# How a nanobody meets a bacterial PIN domain, one step at a time

The target is a PIN domain-containing protein from Bacteria:

Target sequence: MRLVTEVVIDASALLAFLKGEERALNELEEILPKALISSVNFCEVATILGGLGMPKEIIEEVVEETVGKIVSFDDSQALIAADLRHLTKPYGLSLGDRACLALGLTYKLPVYTADKIWKKIDIDIPIELIR

The binder is a nanobody, a single antibody domain that reaches its target mainly through three loops, CDR1, CDR2 and CDR3:

Starting binder sequence: QVQLVESGGGLVRPGGSLRLSCAASGSDLHFVLRGWYRQAPGKQRELVARISGSGRTRYADSVKGRFTISRDNAKNAVYLQMNSLKPEDTAVYYCNAIAIRYTVLQYWGQGTQVTVSS

Predicted starting complex, target first:
Amino acid sequence: MRLVTEVVIDASALLAFLKGEERALNELEEILPKALISSVNFCEVATILGGLGMPKEIIEEVVEETVGKIVSFDDSQALIAADLRHLTKPYGLSLGDRACLALGLTYKLPVYTADKIWKKIDIDIPIELIR
Amino acid sequence: QVQLVESGGGLVRPGGSLRLSCAASGSDLHFVLRGWYRQAPGKQRELVARISGSGRTRYADSVKGRFTISRDNAKNAVYLQMNSLKPEDTAVYYCNAIAIRYTVLQYWGQGTQVTVSS
């Protein structure tokens, strides 16, 4: 049985849920209150929502009330993200993607994403796809 | 078009209870945030309670322990159970919902009066 009390989620998965995509609603609703998101991925989500006209105060409220916690990207996570470049560069993962994976590695938690390419990465944490 | 319809308001004595309902009709939108706000005469509209798309709730300090927000996603509805009502709870209560499509969509109900008086 998979532990569903704490997970990490990337920007793609959170955006899919917020936009009401059916597979994200079905897969993430019970998980999100116990999910961590990196502050880097929060920045990505906030950028998209702001571009859609959402005021900053509402963006912060929506994300904070949807996920369990926004976690600051610190020096330790930065070094882990830097080390991930070798594993992730062939698949085109961004710094933000590596920040998400670094958070997962830091807390030894599964990572949820909408991007199938992440399953190809040889990494020591479970990668769960939104289906 | 989405319409929010409130119901359940009325006159109640101090210590009494009311249950407000807000049904969303016209579309099967996923709401990222739903809630209740209130406005007493001469005052600014204030948050009472909110519930997110993932089910997390938040309350104004003045109503914690007395009010409970809940939802029924199958009926696309949100509720406010108001217990231990006080005269200072007297206000027009408004349902609010926020959704995201190609832009941010915010909806407000027309309001329902709650009056707490002897």
């Amino acid at each position: 049985m998979r532990l569903v009390t704490e997970v990490v989620i990337d920007a793609s998965a959170l955006l899919a849920f917020l936009k009401g995509e059916e597979r994200a609603l079905n897969e993430l609703e019970e998980i999100l209150p116990k999910a961590l998101i990196s502050s880097v991925n929060f920045c990505e989500v906030a950028t998209i929502l702001g571009g859609l006209g959402m005021p900053k105060e509402i963006i912060e409220e929506v994300v904070e009330e949807t996920v369990g916690k926004i976690v600051s990207f610190d020096d330790s996570q930065a070094l882990i993200a830097a080390d991930l470049r070798h594993l992730t560069k062939p698949y085109g993962l961004s710094l933000g993607d590596r920040a998400c994976l670094a958070l997962g590695l830091t807390y030894k938690l599964p990572v949820y994403t909408a991007d199938k390419i992440w399953k190809k990465i040889d990494i020591d944490i479970p990668i769960e796809l939104i289906r | 078009q989405v319409q929010l319809v409130e119901s359940g308001g009325g006159l109640v004595r101090p210590g009494g209870s009311l249950r407000l309902s807000c049904a969303a009709s016209g579309s099967d939108l996923h709401f990222v945030l739903r809630g209740w706000y209130r406005q007493a005469p001469g005052k600014q509209r204030e948050l009472v309670a909110r519930i997110s798309g993932s089910g997390r709730t938040r309350y104004a300090d003045s109503v914690k322990g007395r009010f409970t927000i809940s939802r029924d996603n199958a009926k696309n509805a949100v509720y406010l159970q108001m217990n231990s009502l006080k005269p200072e709870d007297t206000a027009v209560y408004y349902c609010n919902a926020i959704a995201i499509r190609y832009t941010v969509l915010q909806y407000w109900g027309q309001g329902t009066q709650v009056t707490v008086s002897s």

Residues are numbered sequentially along each chain, not by an antibody scheme. Every structure here is a computer prediction, and every verdict on binding is drawn from those predictions, not from an experiment.

## The site and the starting contacts

The site on the target has two characters. One is greasy: Phe17, Leu18, Leu25, Leu32 and Pro33, with Leu49, Leu52 and Met54 further along. The other is acidic: a helical stretch holding Glu60, Glu61, Glu64 and Glu65, with Glu29 on another helix.

The starting binder matches both. In CDR1, His30 packs against Phe17, while Val32 and Leu33 rest on the target's Val62. In CDR2, Arg50 and Arg58 form salt bridges with Glu61 and Glu65. In CDR3, Ile100 and Val104 cover Met54.

Each step below makes two substitutions in the running best, the strongest design so far.

## CDR loops against the acidic helix and Leu52

What if two arginines go in, Ser52 to Arg in CDR2 and Tyr102 to Arg in CDR3? Ser52 hydrogen-bonds to the backbone of the target's Glu65, and Tyr102 only grazes Leu52. The pair is expected to reduce affinity sharply, so the running best stays. The model finds no placement it trusts, leaving no new contacts to read. Opposite charges at Arg52 and Glu65 might have looked helpful, so simple charge matching does not explain the result.

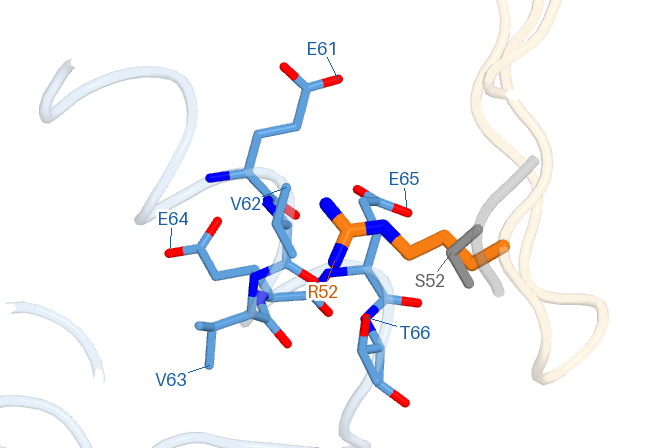
Ser52 to Arg, laid onto the earlier design's pose, with the old side chain gray, the new one orange and target residues, including Glu61, Glu64 and Glu65, in blue. Each close-up shows one of several predicted models, with close polar atoms joined by dashes; the text follows the consensus of the predictions, so the two can differ.

Can CDR1 and CDR2 carry more bulk, with Val32 to Tyr and Gly53 to Asn? Val32 packs on the target's Leu18 and Val62; Gly53 lies lightly against Phe17 and Glu29. This variant is a far poorer predicted binder, and the running best is kept. Its position on the target is too uncertain to interpret. One possible reason is that a side chain at 53 takes up space that glycine leaves free.

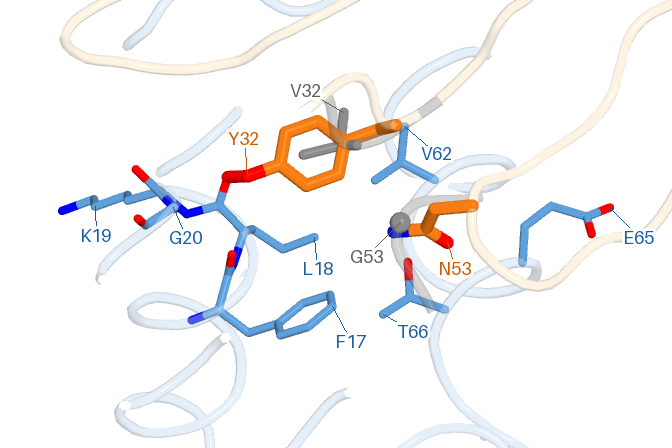
Val32 to Tyr and Gly53 to Asn, near Leu18, Val62 and Phe17 of the target.

How about larger rings, with Gly53 to His and Val104 to Trp? Val104, in CDR3, pairs backbone to backbone with Leu52 and packs on Leu52 and Met54. Predicted affinity again falls steeply, and neither substitution is carried forward. No dependable complex emerges. Tryptophan is much larger than valine and may not fit there, though His53 could equally be at fault.

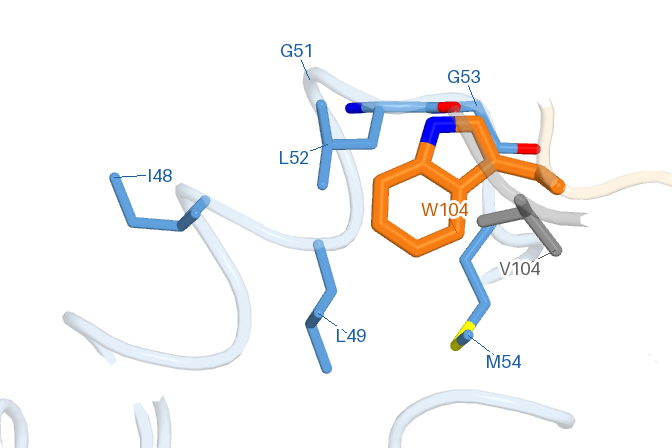
Val104 to Trp, laid onto the earlier design's pose, near Leu52 and Met54 of the target.

Does the edge of CDR2 accept Arg56 to His, alongside Tyr102 to Trp in CDR3? Arg56 packs on the target's Pro33 and Glu65 and hydrogen-bonds to the backbone of Glu64 and Val67. The double variant is expected to bind much more weakly, so the running best does not change. With the binder's placement unresolved, the contacts cannot say why.

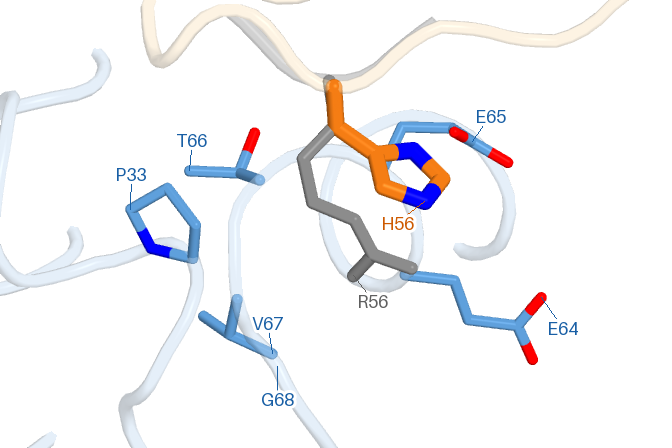
Arg56 to His, laid onto the earlier design's pose, near Pro33, Glu64, Glu65 and Val67 of the target.

## Position 54, beside Phe17 and Pro33

What do Leu33 to Tyr and Ser54 to Val do together? Leu33 packs on Glu61 and Val62. Ser54 touches Phe17, Pro33 and Thr66, and hydrogen-bonds to the backbone of Thr66. Predicted affinity is about level, and the running best stands. Tyr33 keeps its old contacts and adds a hydrogen bond to Glu65; Val54 gains Leu32 but gives up its hydrogen bond. Elsewhere, His30 and Asn73 each lose one too, so gains and losses probably cancel.

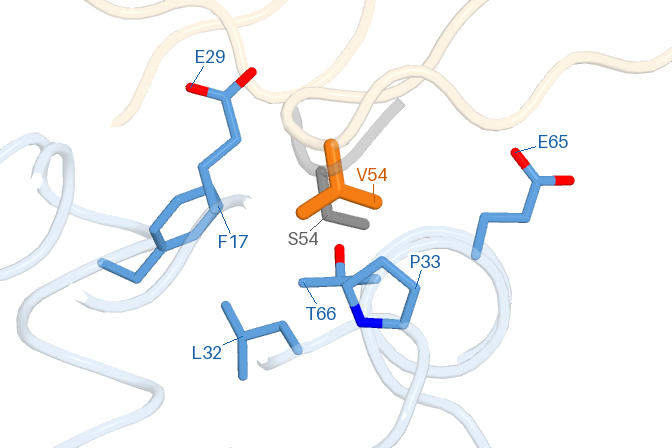
Ser54 to Val, near Phe17, Leu32, Pro33 and Thr66 of the target.

Can His30 to Gln work in CDR1, with Tyr102 to Trp in CDR3? His30 packs on the target's Phe17, Gly20 and Leu25 and hydrogen-bonds to the backbone of Phe17. This is a much poorer predicted binder, and both substitutions are dropped. Once more the model cannot place the binder with confidence. Trp102 has now accompanied two steep drops with different partners, which makes it suspect but does not isolate it.

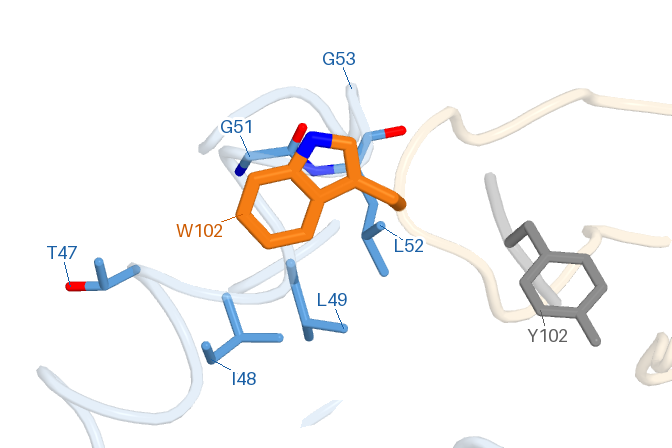
Tyr102 to Trp, laid onto the earlier design's pose, near Leu49 and Leu52 of the target.

What about two conservative changes, Ser54 to Thr and Ile100 to Leu? Ile100, in CDR3, packs on Met54, and Ser54 has the contacts described above. The result is no clear change in predicted affinity, so the running best remains. Thr54 adds Leu32 and hydrogen-bonds to the backbone of Glu65 instead of Thr66. Leu100 leaves Met54 for Leu18, Lys19, Leu49 and Leu52. These gains may be offset by Arg58, which no longer packs on Glu65.

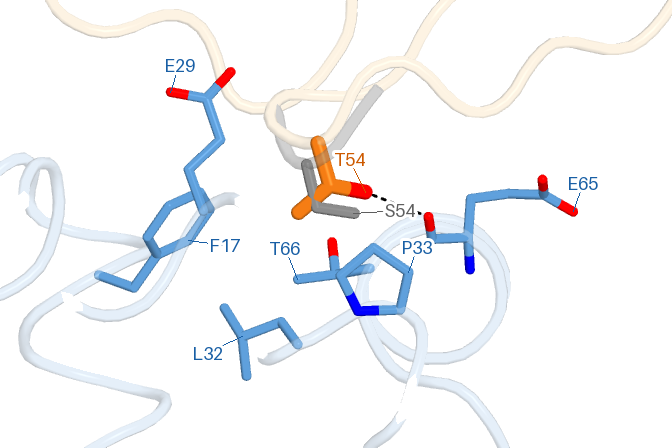
Ser54 to Thr, near Phe17, Leu32, Pro33 and Glu65 of the target.

How does Ser54 to Val fare with Arg101 to Thr? Arg101, in CDR3, barely reaches the target's Leu52. This pair is expected to enhance affinity, and both substitutions enter the running best. Val54 packs on Phe17, Leu32, Pro33 and Thr66; Thr101 makes only light contact with Lys19 and Leu52, while Ile100 gains Leu49. Nonpolar valine probably suits its greasy neighbors, yet it brought no gain when paired with Tyr33, so the credit stays shared.

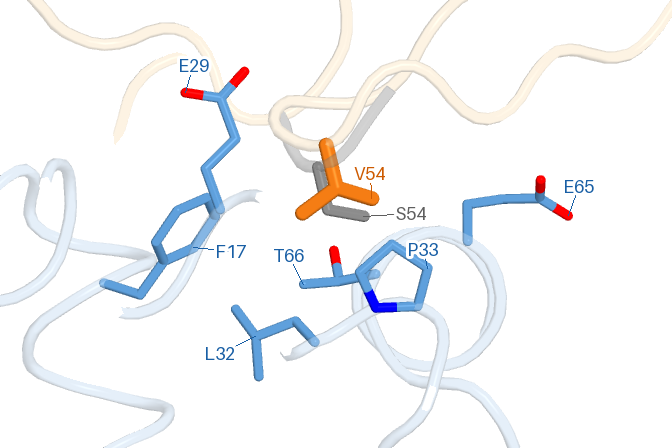
Ser54 to Val, near Phe17, Leu32, Pro33 and Thr66 of the target.

Would more grease help, with Val54 to Leu and Thr103 to Ile? Thr103, in CDR3, only brushes Leu52. The variant is a poorer predicted binder, and Val54 and Thr103 are retained. Leu54 does add contact with Glu29, but Arg71 loses its salt bridge to that same residue, and His30 loses its hydrogen bond to Phe17. The larger leucine may disturb its surroundings; Ile103 still touches Leu52 only lightly.

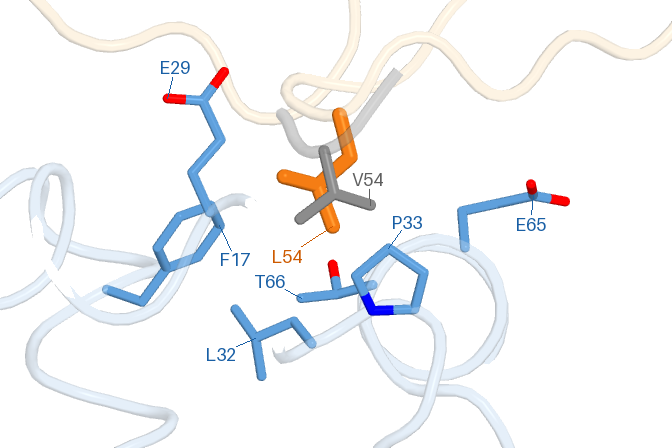
Val54 to Leu, near Phe17, Glu29, Leu32 and Pro33 of the target.

## The CDR3 tip, near Leu49, Leu52 and Met54

What if CDR3 is trimmed, with Ile100 to Val and Val104 to Thr? Ile100 packs on Leu49 and Met54, and Val104 on Leu52 and Met54. Predicted affinity improves, and the running best takes on both. Val100 now meets Leu18, Lys19 and Leu49, while Thr104 has no steady contact. Around them, Ile98 gains Ile58, Tyr102 packs on Leu52 and Leu105 reaches the target's Gly53. Smaller side chains may let the rest of the loop settle more closely.

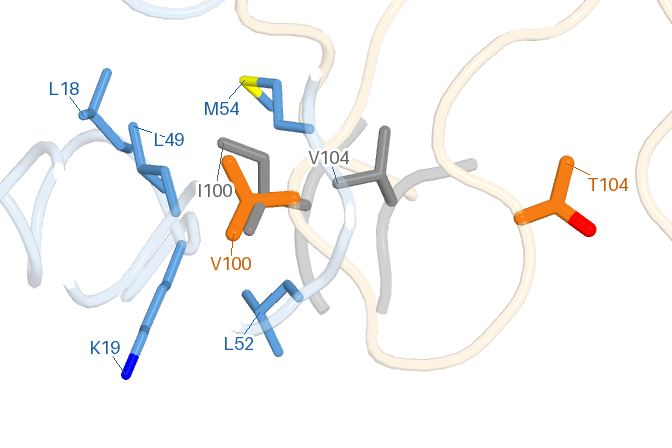
Ile100 to Val and Val104 to Thr, near Leu18, Leu49, Leu52 and Met54 of the target.

Can polar groups serve at Val32 to Thr and Gly53 to Asp? Val32 still packs on Leu18 and Val62, and Gly53 still only grazes Phe17 and Glu29. Here the predicted loss is large, and neither is adopted. Thr32 keeps Val62 but not Leu18. Asp53 gains packing on Phe17 and a hydrogen bond to Thr66, but His30 loses its hold on Phe17 and Tyr102 its packing on Leu52. Those losses probably outweigh the gains.

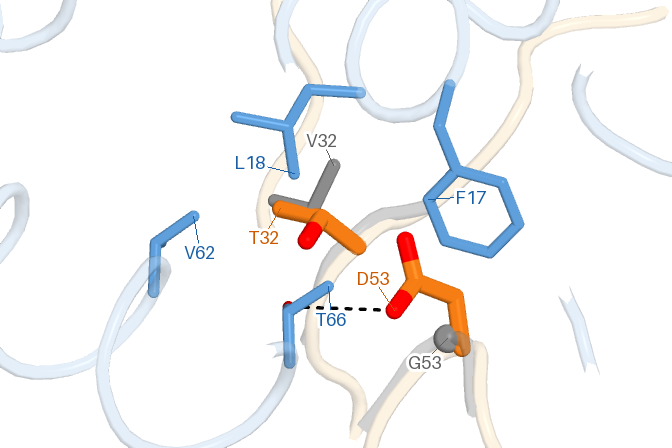
Val32 to Thr and Gly53 to Asp, near Phe17, Leu18, Val62 and Thr66 of the target.

How much do shape and a hydroxyl matter, with Leu33 to Ile and Tyr102 to Phe? Leu33 packs on Glu61 and Val62, and Tyr102 on Leu52. The pair is expected to reduce affinity greatly, leaving the running best as it was. Ile33 has no steady contact at all and Phe102 only skims Leu52, although Thr103 and Thr104 gain hydrogen bonds to Leu52. Losing the contacts at 33 is a likely cause, since Tyr33, which kept them, held level.

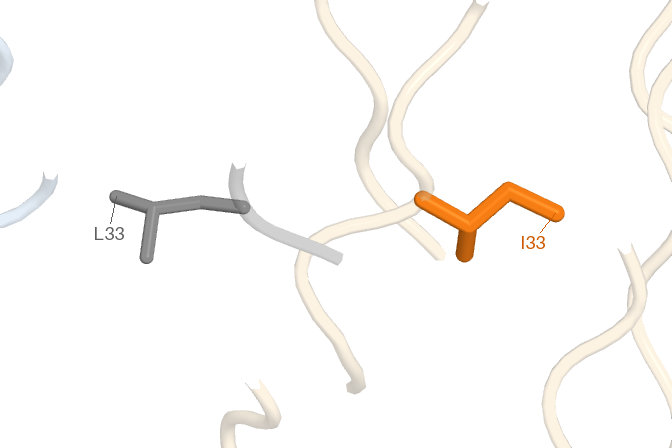
Leu33 to Ile, with the old binder laid onto the new pose and no target residue close enough to be drawn.

Does it matter if Val100 goes back to Ile, with Thr57 to Ala in CDR2? Val100 packs on Leu18, Lys19 and Leu49, while Thr57 has no steady contact. Predicted affinity barely moves, and the running best keeps Val100 and Thr57. Ile100 returns to Leu49 and Met54, and Ala57 touches nothing steadily. Thr103 and Thr104 gain hydrogen bonds to Leu52, but Tyr102 and Leu105 lose packing, a plausible balance.

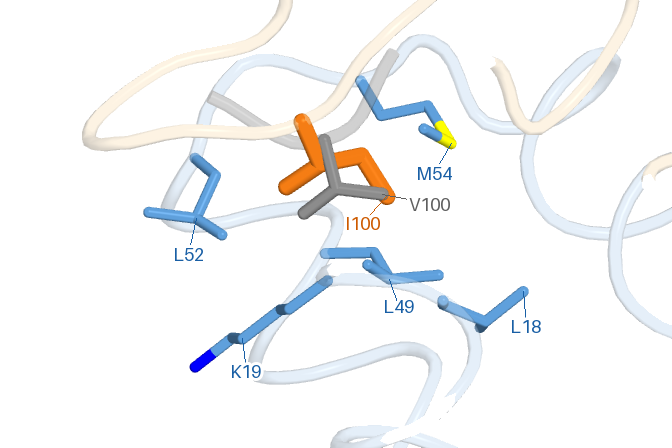
Val100 to Ile, near Leu18, Leu49, Leu52 and Met54 of the target.

## The CDR2 edge along the acidic helix

What happens when this edge is stripped back, with Arg56 to Gly and Thr57 to Ala? Arg56 packs on Glu65 and hydrogen-bonds to the backbone of Glu64 and Val67; Thr57 still has no steady contact. The new design is a better predicted binder, and both substitutions are carried forward. Gly56 hardly touches Glu65, but the backbone of Ala57 hydrogen-bonds to it. Arg58 adds a salt bridge with Glu64, and Asn73 a hydrogen bond to Glu29. Removing the bulky arginine may give Arg58 better access to the acidic helix.

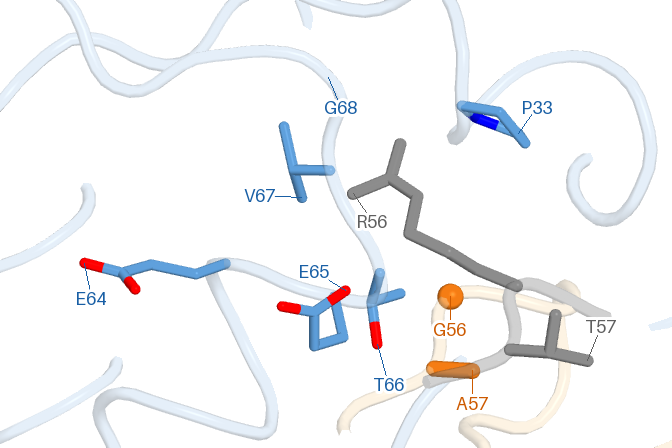
Arg56 to Gly and Thr57 to Ala, near Glu64, Glu65 and Val67 of the target.

Could Val32 to Ile and Ser52 to Leu add useful grease? Val32 packs on Leu18 and Val62, and Ser52 hydrogen-bonds to the backbone of Glu65. Predicted affinity drops heavily, and the running best is untouched. The whole binder shifts: Ile32 loses Val62, His30 loses Phe17 and Leu18, and Leu33 loses Glu61. Leu52 still packs on Glu65, but its side chain cannot form a hydrogen bond, which may contribute.

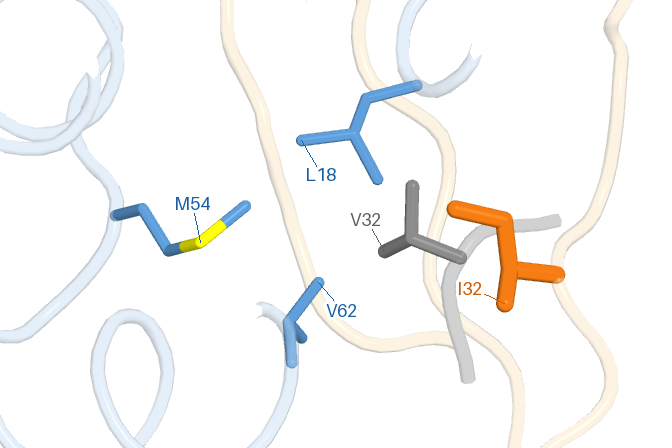
Val32 to Ile, near Leu18, Met54 and Val62 of the target.

## What this target wants from a binder

The overall best design is the one with Gly56 and Ala57, which also carries Val54, Val100, Thr101 and Thr104. It is a far better predicted binder than the start.

Final binder sequence: QVQLVESGGGLVRPGGSLRLSCAASGSDLHFVLRGWYRQAPGKQRELVARISGVGGARYADSVKGRFTISRDNAKNAVYLQMNSLKPEDTAVYYCNAIAVTYTTLQYWGQGTQVTVSS

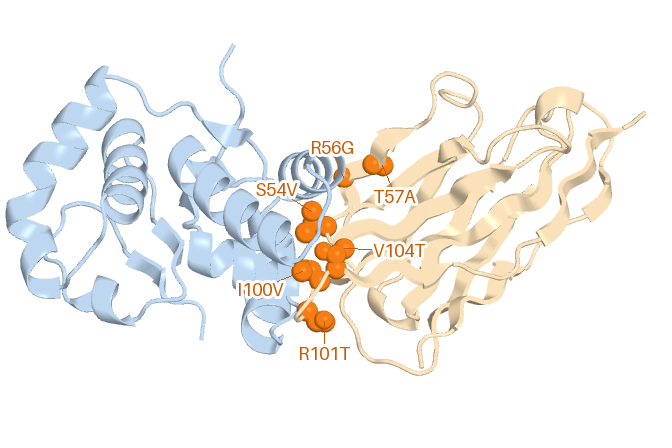
The whole final complex, with the target pale blue, the binder pale orange and the side chains that differ from the start as orange spheres.

The predictions favor a binder that answers the site's two characters separately. Against the greasy part, position 54 does best with a compact nonpolar side chain: valine sits in the final design, serine and threonine are workable, and leucine came with a loss. Position 100 accepts valine, isoleucine or leucine. Position 104 seems to prefer something small, as threonine arrived with a gain and tryptophan with a steep loss.

Against the acidic helix, arginines at 50 and 58 supply the matching charge, and Arg71 does the same for Glu29; none of the three was varied, so their importance is inferred from contacts. Nearby, small residues at 56 and 57 appear to help, perhaps by leaving Arg58 room. More positive charge is not automatically better, as the step with Arg52 suggests.

Several positions are best left alone. Every replacement tried at Val32, Ser52, Gly53 and Tyr102 came with a large predicted loss, as did the one at His30. Position 33 needs a side chain that keeps touching Glu61 and Val62, as leucine and tyrosine do. Because substitutions always came in pairs, these are cautions about positions, not proof against any single residue.